Designing a minibinder against an archaeal DUF3303 protein

The site on this DUF3303 domain-containing protein, from a Candidatus Bathyarchaeota archaeon, posed a mixed chemical problem. Greasy side chains on a helix and a neighbouring strand lay among charged residues and exposed backbone, so a binder had to cover the hydrophobic surface without leaving polar groups buried and unpaired. All structures and binding effects described here were computed, and none was measured in a laboratory.

Target sequence: MIILVFFDWNSSGKELRRWNNQFKEACRKHGMIFKGLYGPMGQKFNFTWIIESESVDKFIETTNSVIRPPAMTHYIVEVLIPQLLDE

Starting 94-residue minibinder: HLSKKEKKKKAKEAIKEIKKERKEFKKLYKEVKKNLNDIPDEVVEQIKEIISSTFNARVNLLMDYQLSEPELLKLLKALTRLFVKLMELLAKKN

Here is the predicted structure of the unmutated complex.
Amino acid sequence: MIILVFFDWNSSGKELRRWNNQFKEACRKHGMIFKGLYGPMGQKFNFTWIIESESVDKFIETTNSVIRPPAMTHYIVEVLIPQLLDE
Amino acid sequence: HLSKKEKKKKAKEAIKEIKKERKEFKKLYKEVKKNLNDIPDEVVEQIKEIISSTFNARVNLLMDYQLSEPELLKLLKALTRLFVKLMELLAKKN
Repeated sequence: MIILVFFDWNSSGKELRRWNNQFKEACRKHGMIFKGLYGPMGQKFNFTWIIESESVDKFIETTNSVIRPPAMTHYIVEVLIPQLLDE
Repeated sequence: HLSKKEKKKKAKEAIKEIKKERKEFKKLYKEVKKNLNDIPDEVVEQIKEIISSTFNARVNLLMDYQLSEPELLKLLKALTRLFVKLMELLAKKN
């Protein structure tokens, strides 16, 4: 499954890089693939994480292992479930 | 920041709420499975919105407060797996 995390950032790019690396490492530790940080294609959010996971359990473990910094002011998580259009 | 005592109290409250949610969504899953192609598209979208808002509220609980109670984490995984199953079921509607 693909997991998208849309979020805003209210601090320096240096601190964003630190937080991004922290979250990337948490993904690796719990067996998720951190595909990257994307933006500023922001309609409502400045940034998007794209994450690949075999299970939602790994995502729950990962989110439990980190603390959101105050600079990550708003966020929404979307879980993209594969669709089978034929058959 | 919440104290250790406040975190435990918040976790106990969340466990109680999630047990109720899990029962309600299990019932919803059975009803959707039984009546899948009779459910209006508007109702399908309402169910998806409720799933999304509930899921995000529970993710926020983890990342904002880091409530590491083992029972809470077990229940959140179970609830989230149920959401995935329900979303997969809704995707089969023609």

The binder engaged mainly through its second and third helices. Helix 2 lay against the target's Phe59, Tyr75, Val77 and Val79, with binder Asp64 forming a salt bridge to target Arg68. Helix 3 covered the target's Val56 and Ile60 and paired with its Asp57 and Glu61. Each round mutated the parent, meaning the best design so far, and was judged against it. Mutations always refer to the binder.

The first round, Gln66Phe, was predicted to weaken binding greatly. In the loop between the two helices, the glutamine had rested on target Ile67, whereas the phenylalanine lay against target Arg68. Binder Ser68 and Thr80 picked up contacts with target Asn64 and Ser55, suggesting that the bulky ring shifted the fit. The starting design remained the parent.

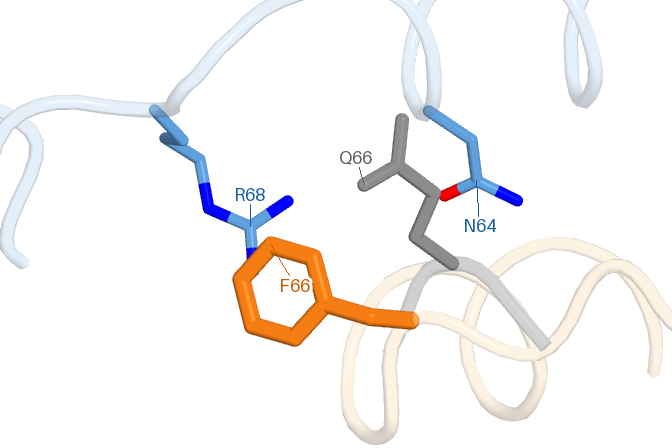
Gln66Phe near target Asn64 and Arg68, with the old binder laid onto the new pose and, as in all close-ups, the old side chain gray, the new one orange and target residues blue. Each close-up shows one of several predicted models, with close polar atoms joined by dashes; the description keeps to bonds found in a majority of the models.

Checked in silico, Leu62Tyr with Ser68Arg looked like a major downgrade. Leu62 on helix 2 had nestled against target Ile60 and Asn64, while the loop's Ser68 only grazed Asn64. The variant could not be placed reliably on the target. Crowding by either larger side chain was plausible, but their effects could not be separated.

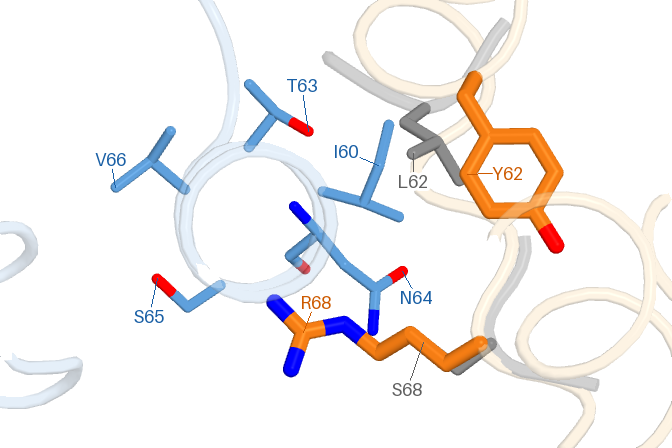
Leu62Tyr and Ser68Arg laid onto the parent's pose, near target Ile60, Thr63, Asn64, Ser65 and Val66.

The variant carrying Glu42Ser and Asn60Ala behaved as an improved binder in the model. Position 42 on helix 2 made no lasting target contact with either residue. Further along that helix, Asn60 had hydrogen-bonded to target Tyr75, which alanine hardly reached. Binder Asp64 now packed against that tyrosine, and binder Met63 against target Arg68. A smaller residue may have let its neighbours settle closer, although neither mutation was tested alone. Both were carried forward.

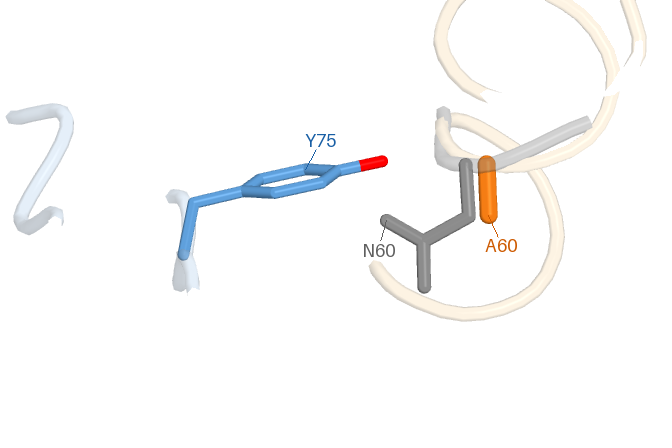
Asn60Ala beside target Tyr75.

In this new parent, Gln46Lys did not appreciably alter predicted binding. Neither side chain at this helix 2 position held a contact with the target, so the added charge had no evident partner. Gln46 was retained.

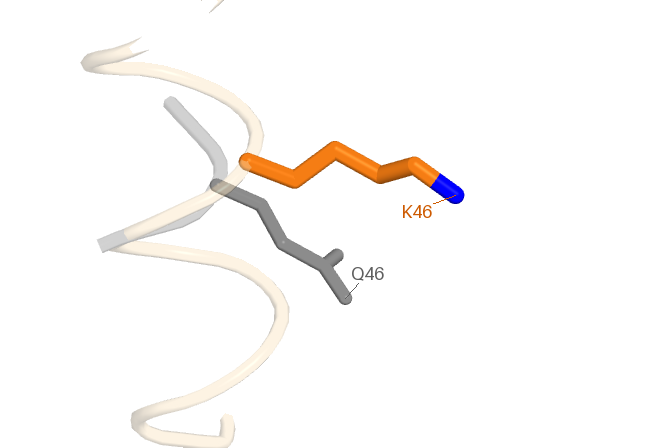
Gln46Lys, with no target residue close enough to be drawn.

With Leu76Ile, the binder's affinity was expected to rise. On helix 3, leucine had only brushed target Ile60, while isoleucine packed against it. Branching nearer the backbone probably put the same hydrophobic bulk where the target could use it. Binder Val59 also moved from target Phe59 to Thr63, which binder Leu62 stopped touching. Ile76 joined the parent.

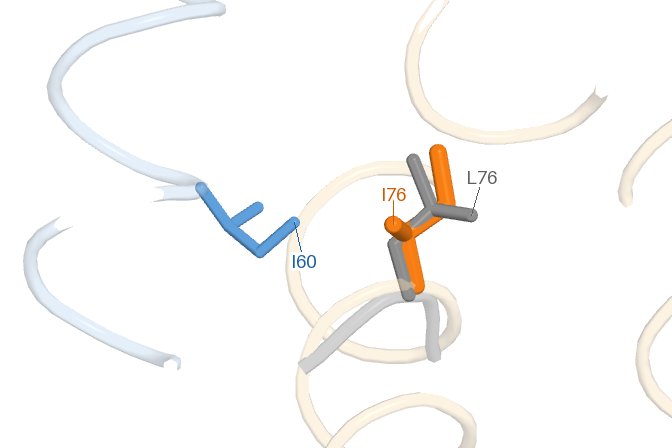
Leu76Ile beside target Ile60.

The prediction for Ala60Leu was weaker binding. Leucine made the contact with target Tyr75 that alanine had scarcely managed, but binder Asp64 lost its own packing against that ring. The larger residue seemed to compete with its neighbour for the tyrosine, and alanine stayed.

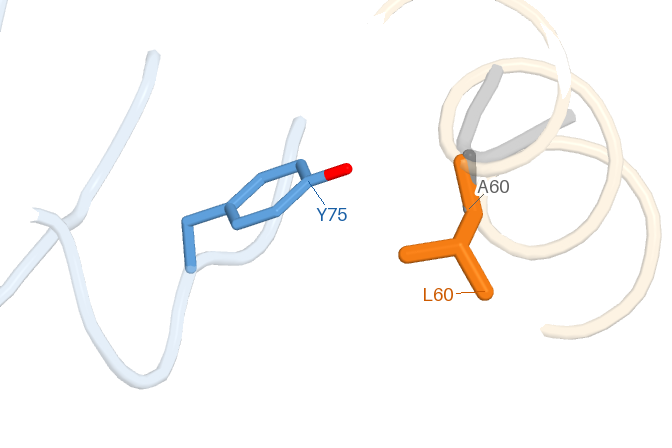
Ala60Leu beside target Tyr75.

Ala60Gly with Leu62Arg looked like a severe downgrade in silico. In the parent, Ala60 skimmed target Tyr75 and Leu62 leaned on target Asn64; the variant had no dependable bound arrangement. Glycine can destabilize a helix, and arginine brought a long, charged side chain close to a hydrophobic patch. Either could have been responsible.

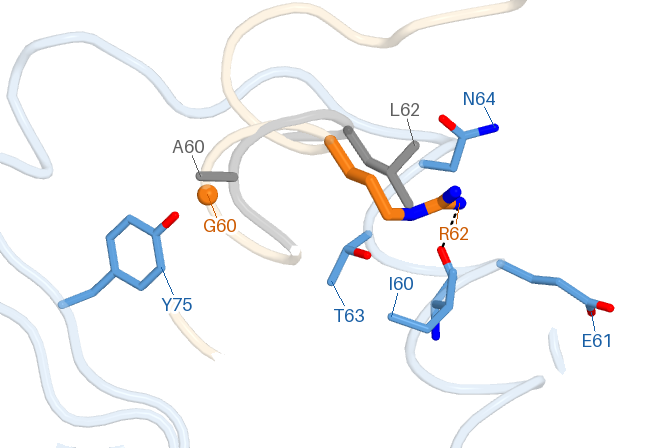
Leu62Arg and Ala60Gly near target Ile60, Glu61, Thr63, Asn64 and Tyr75.

Variant Val84Leu was modelled as a compromised binder. On helix 3, leucine kept the valine's contact with target Val56 and also reached Ile81, and several contacts appeared elsewhere. However, binder Asp64 lost its hydrogen bond to target Tyr75 and its packing on both Tyr75 and Arg68. Extra bulk at one end of the interface may have tilted the binder and loosened the other.

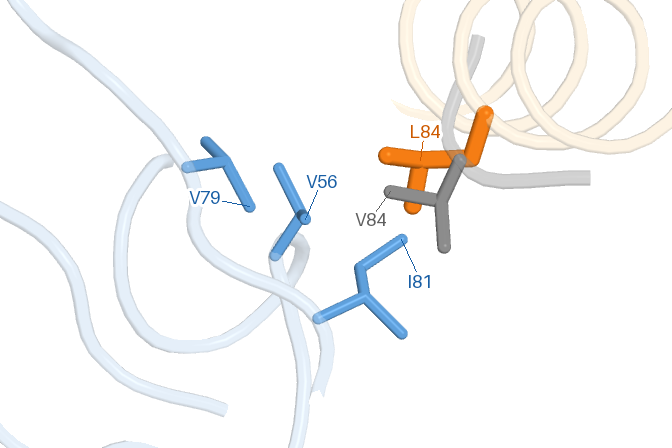
Val84Leu near target Val56, Val79 and Ile81.

Ser52His reduced predicted binding. The serine on helix 2 had been at the very edge of contact with target Glu78. Histidine packed against that glutamate and hydrogen-bonded both to it and to the backbone of target Val77. These gains did not explain the result, though new hydrogen bonds often fail to repay the cost of displacing water.

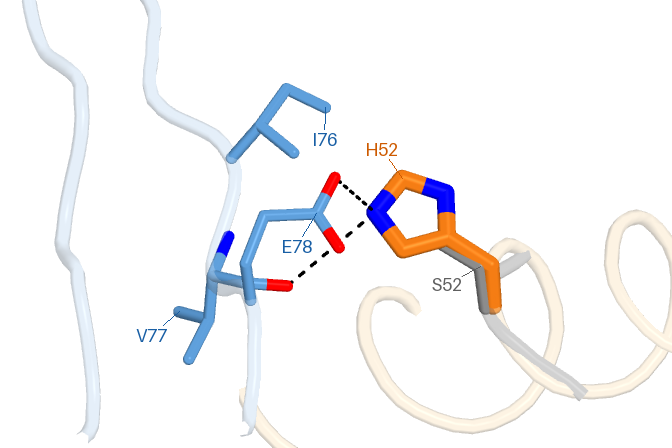
Ser52His near target Ile76, Val77 and Glu78.

Given Asn56Gln, the binder's computed affinity fell. Both amides, projecting from helix 2, packed on target Ile76 and Val77 and hydrogen-bonded to the Val77 backbone. Elsewhere, binder Val59 lost target Thr63, and binder Val84 replaced Met87 against target Ile81. Keeping the same bond with a longer side chain probably nudged the helices out of position.

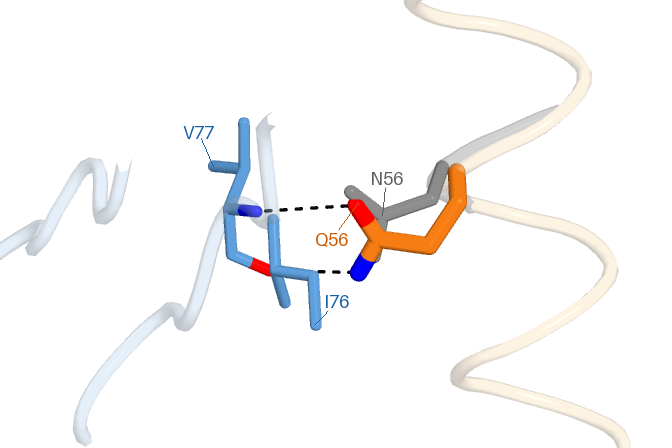
Asn56Gln beside target Ile76 and Val77.

Ile76Tyr was predicted to weaken binding sharply. Tyrosine still met target Ile60, and binder Val84 gained target Ile81, but helix 2 suffered: Val59 lost target Thr63, and Met63 and Asp64 no longer packed on target Arg68. A space that suited isoleucine was apparently too tight for an aromatic ring.

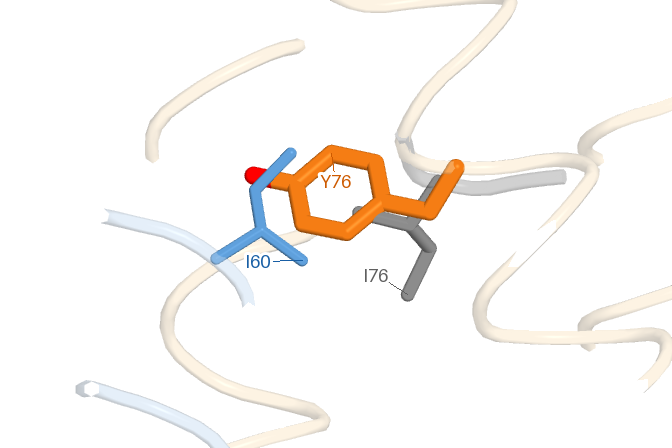
Ile76Tyr beside target Ile60.

Checked computationally, Gln66Gly looked like an upgrade. It gave up most of the loop's contact with target Ile67 and added nothing elsewhere, so contacts alone did not account for the gain. Glycine tolerates backbone angles that strain other residues and may have eased the turn between the helices, an inference consistent with the poor showing of phenylalanine here. Gly66 was carried forward.

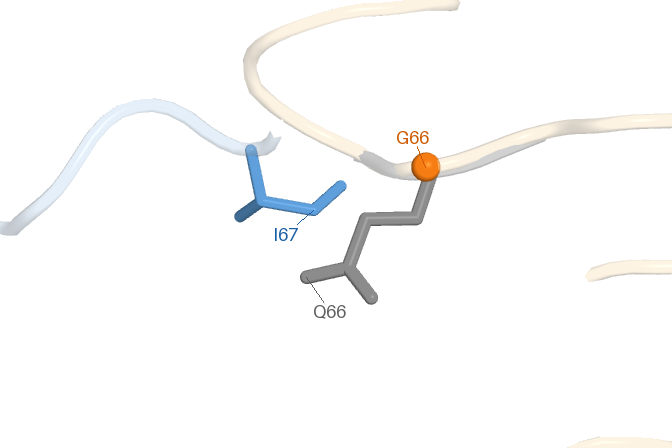
Gln66Gly beside target Ile67.

Variant Val59Asp behaved as a badly compromised binder in the calculations, which found no convincing pose for it. The valine on helix 2 had packed on target Thr63, amid largely hydrophobic surroundings. Burying a carboxylate there without a compensating charge was probably too costly.

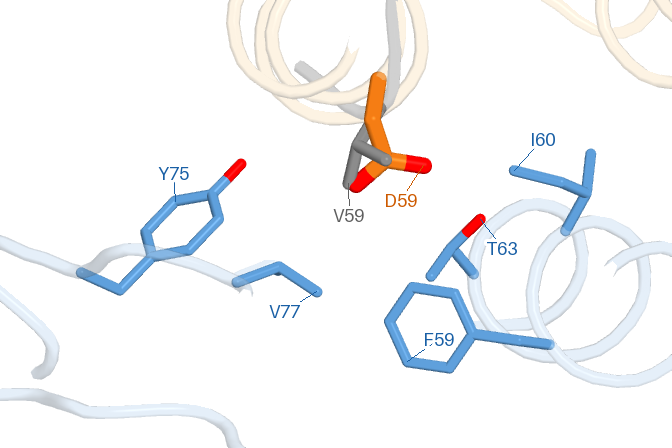
Val59Asp laid onto the parent's pose, near target Phe59, Ile60, Thr63, Tyr75 and Val77.

In this binder, Leu62Asn greatly reduced predicted binding. Asparagine still touched target Asn64, as leucine had, but packing was lost between binder Met63 and target Val66, binder Asp64 and target Arg68, and binder Arg81 and target Asp57. Losses across both helices suggested that leucine's hydrophobic bulk helped to seat the whole interface.

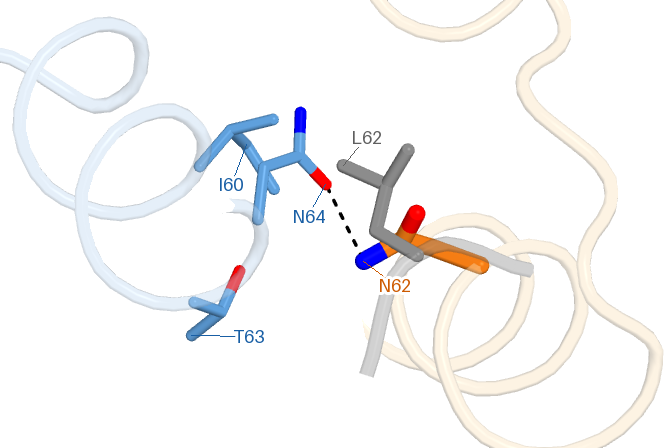
Leu62Asn near target Ile60, Thr63 and Asn64.

With Asn56Gly and Leu73Ile together, affinity was expected to fall steeply. Glycine gave up the asparagine's packing on the target strand and its hydrogen bond to the Val77 backbone. On helix 3, isoleucine preserved Leu73's contact with target Asn64, although binder Thr80 lost target Ile60. The missing asparagine was the likelier cause, but the pairing left that unproven.

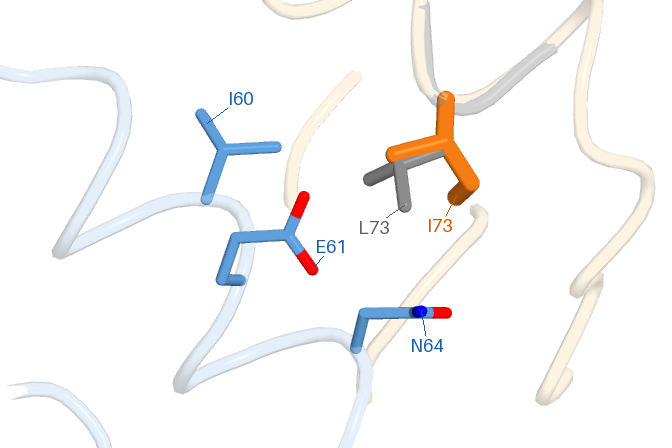
Leu73Ile near target Ile60, Glu61 and Asn64.

The model suggested that Asn94Arg left binding essentially unchanged. At the binder's C-terminus, asparagine had brushed target Leu84 and Asp86, and arginine only brushed Asp86. No salt bridge formed despite the opposite charges, perhaps because the chain end was too mobile. The parent kept Asn94.

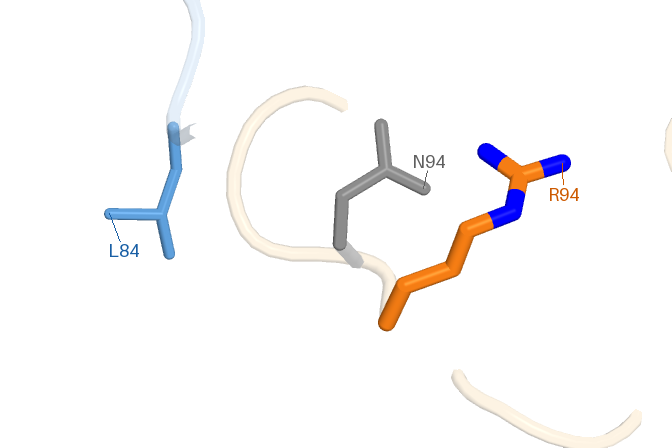
Asn94Arg near target Leu84.

In silico, Lys77Arg with Thr80Phe on helix 3 looked like a downgrade. Lysine had spanned target Asp57, Ile60 and Glu61, forming a salt bridge with the last; arginine kept only Ile60. Phenylalanine touched the same target residues as threonine, Val56 and Ile60, while binder Arg81 lost its packing on Asp57 and helix 2 shifted its contacts. The lost salt bridge, the added bulk or both could have been to blame.

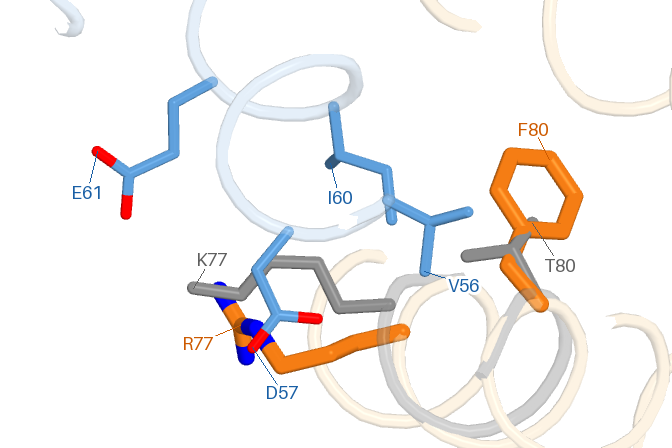
Lys77Arg and Thr80Phe near target Val56, Asp57, Ile60 and Glu61.

Variant Leu62Thr came out of the modelling as a poorer binder. Threonine kept the contact with target Asn64 and added packing and a hydrogen bond with Thr63, while binder Val59 regained target Phe59. The penalty was milder than with asparagine, but these additions apparently could not replace leucine's larger nonpolar surface.

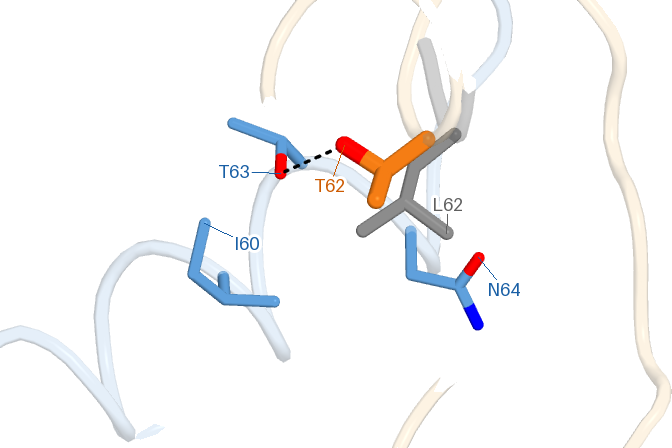
Leu62Thr near target Ile60, Thr63 and Asn64.

Asn56Tyr reduced predicted binding by a wide margin. Tyrosine still packed on target Ile76 and Val77, but exchanged the hydrogen bond to the Val77 backbone for one to Glu78. Together with the glutamine result, this suggested that the position needed both the backbone bond and asparagine's short reach.

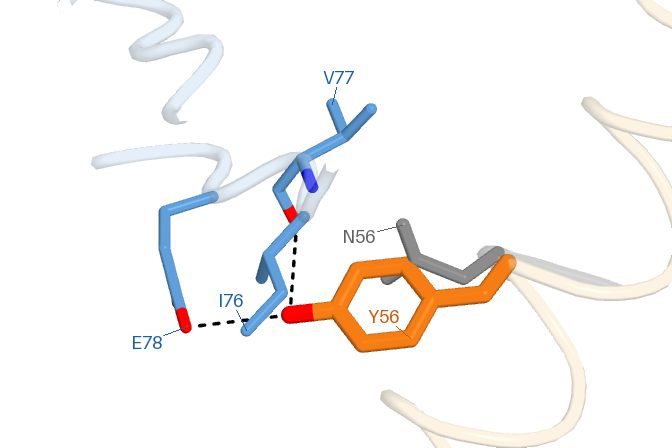
Asn56Tyr near target Ile76, Val77 and Glu78.

The best design overall therefore carried Glu42Ser, Asn60Ala, Leu76Ile and Gln66Gly. It was predicted to bind far better than the start, with a confidently modelled interface.

Final sequence: HLSKKEKKKKAKEAIKEIKKERKEFKKLYKEVKKNLNDIPDSVVEQIKEIISSTFNARVALLMDYGLSEPELLKLIKALTRLFVKLMELLAKKN

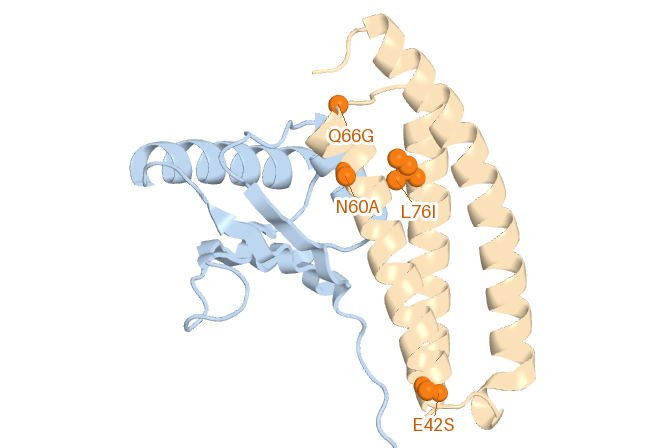
The whole final complex, with the target pale blue, the binder pale orange and side chains that differ from the start shown as orange spheres.

For this target, the predictions favored a hydrophobic centre built from closely fitting side chains. On the binder, that meant Val59 against target Thr63, leucine at 62 against target Asn64, isoleucine at 76 against target Ile60, and valine at 84 against target Val56. Binder Phe55, Met63 and Met87 were never varied, but covered the target's Val56, Phe59, Val66, Tyr75, Val77, Val79 and Ile81 between them, with Met63 also making a backbone hydrogen bond to target Arg68.

Around that centre, the favored design kept a few well-placed polar links: binder Asn56 to the backbone of target Val77, binder Asp64 to target Arg68 and Tyr75, and binder Lys77 and Arg81 to target Glu61 and Asp57 respectively. The predictions preferred alanine to leucine at binder position 60, and glycine in the loop at 66. They argued against aromatic rings at 56, 66 and 76, a negative charge at 59, polar substitutes at 62 and extra bulk at 52 or 84, while added positive charge at 46 or 94 made little difference. An extra contact was a poor guide to predicted affinity, especially when it came at the expense of the packing around the target's Arg68 and Tyr75.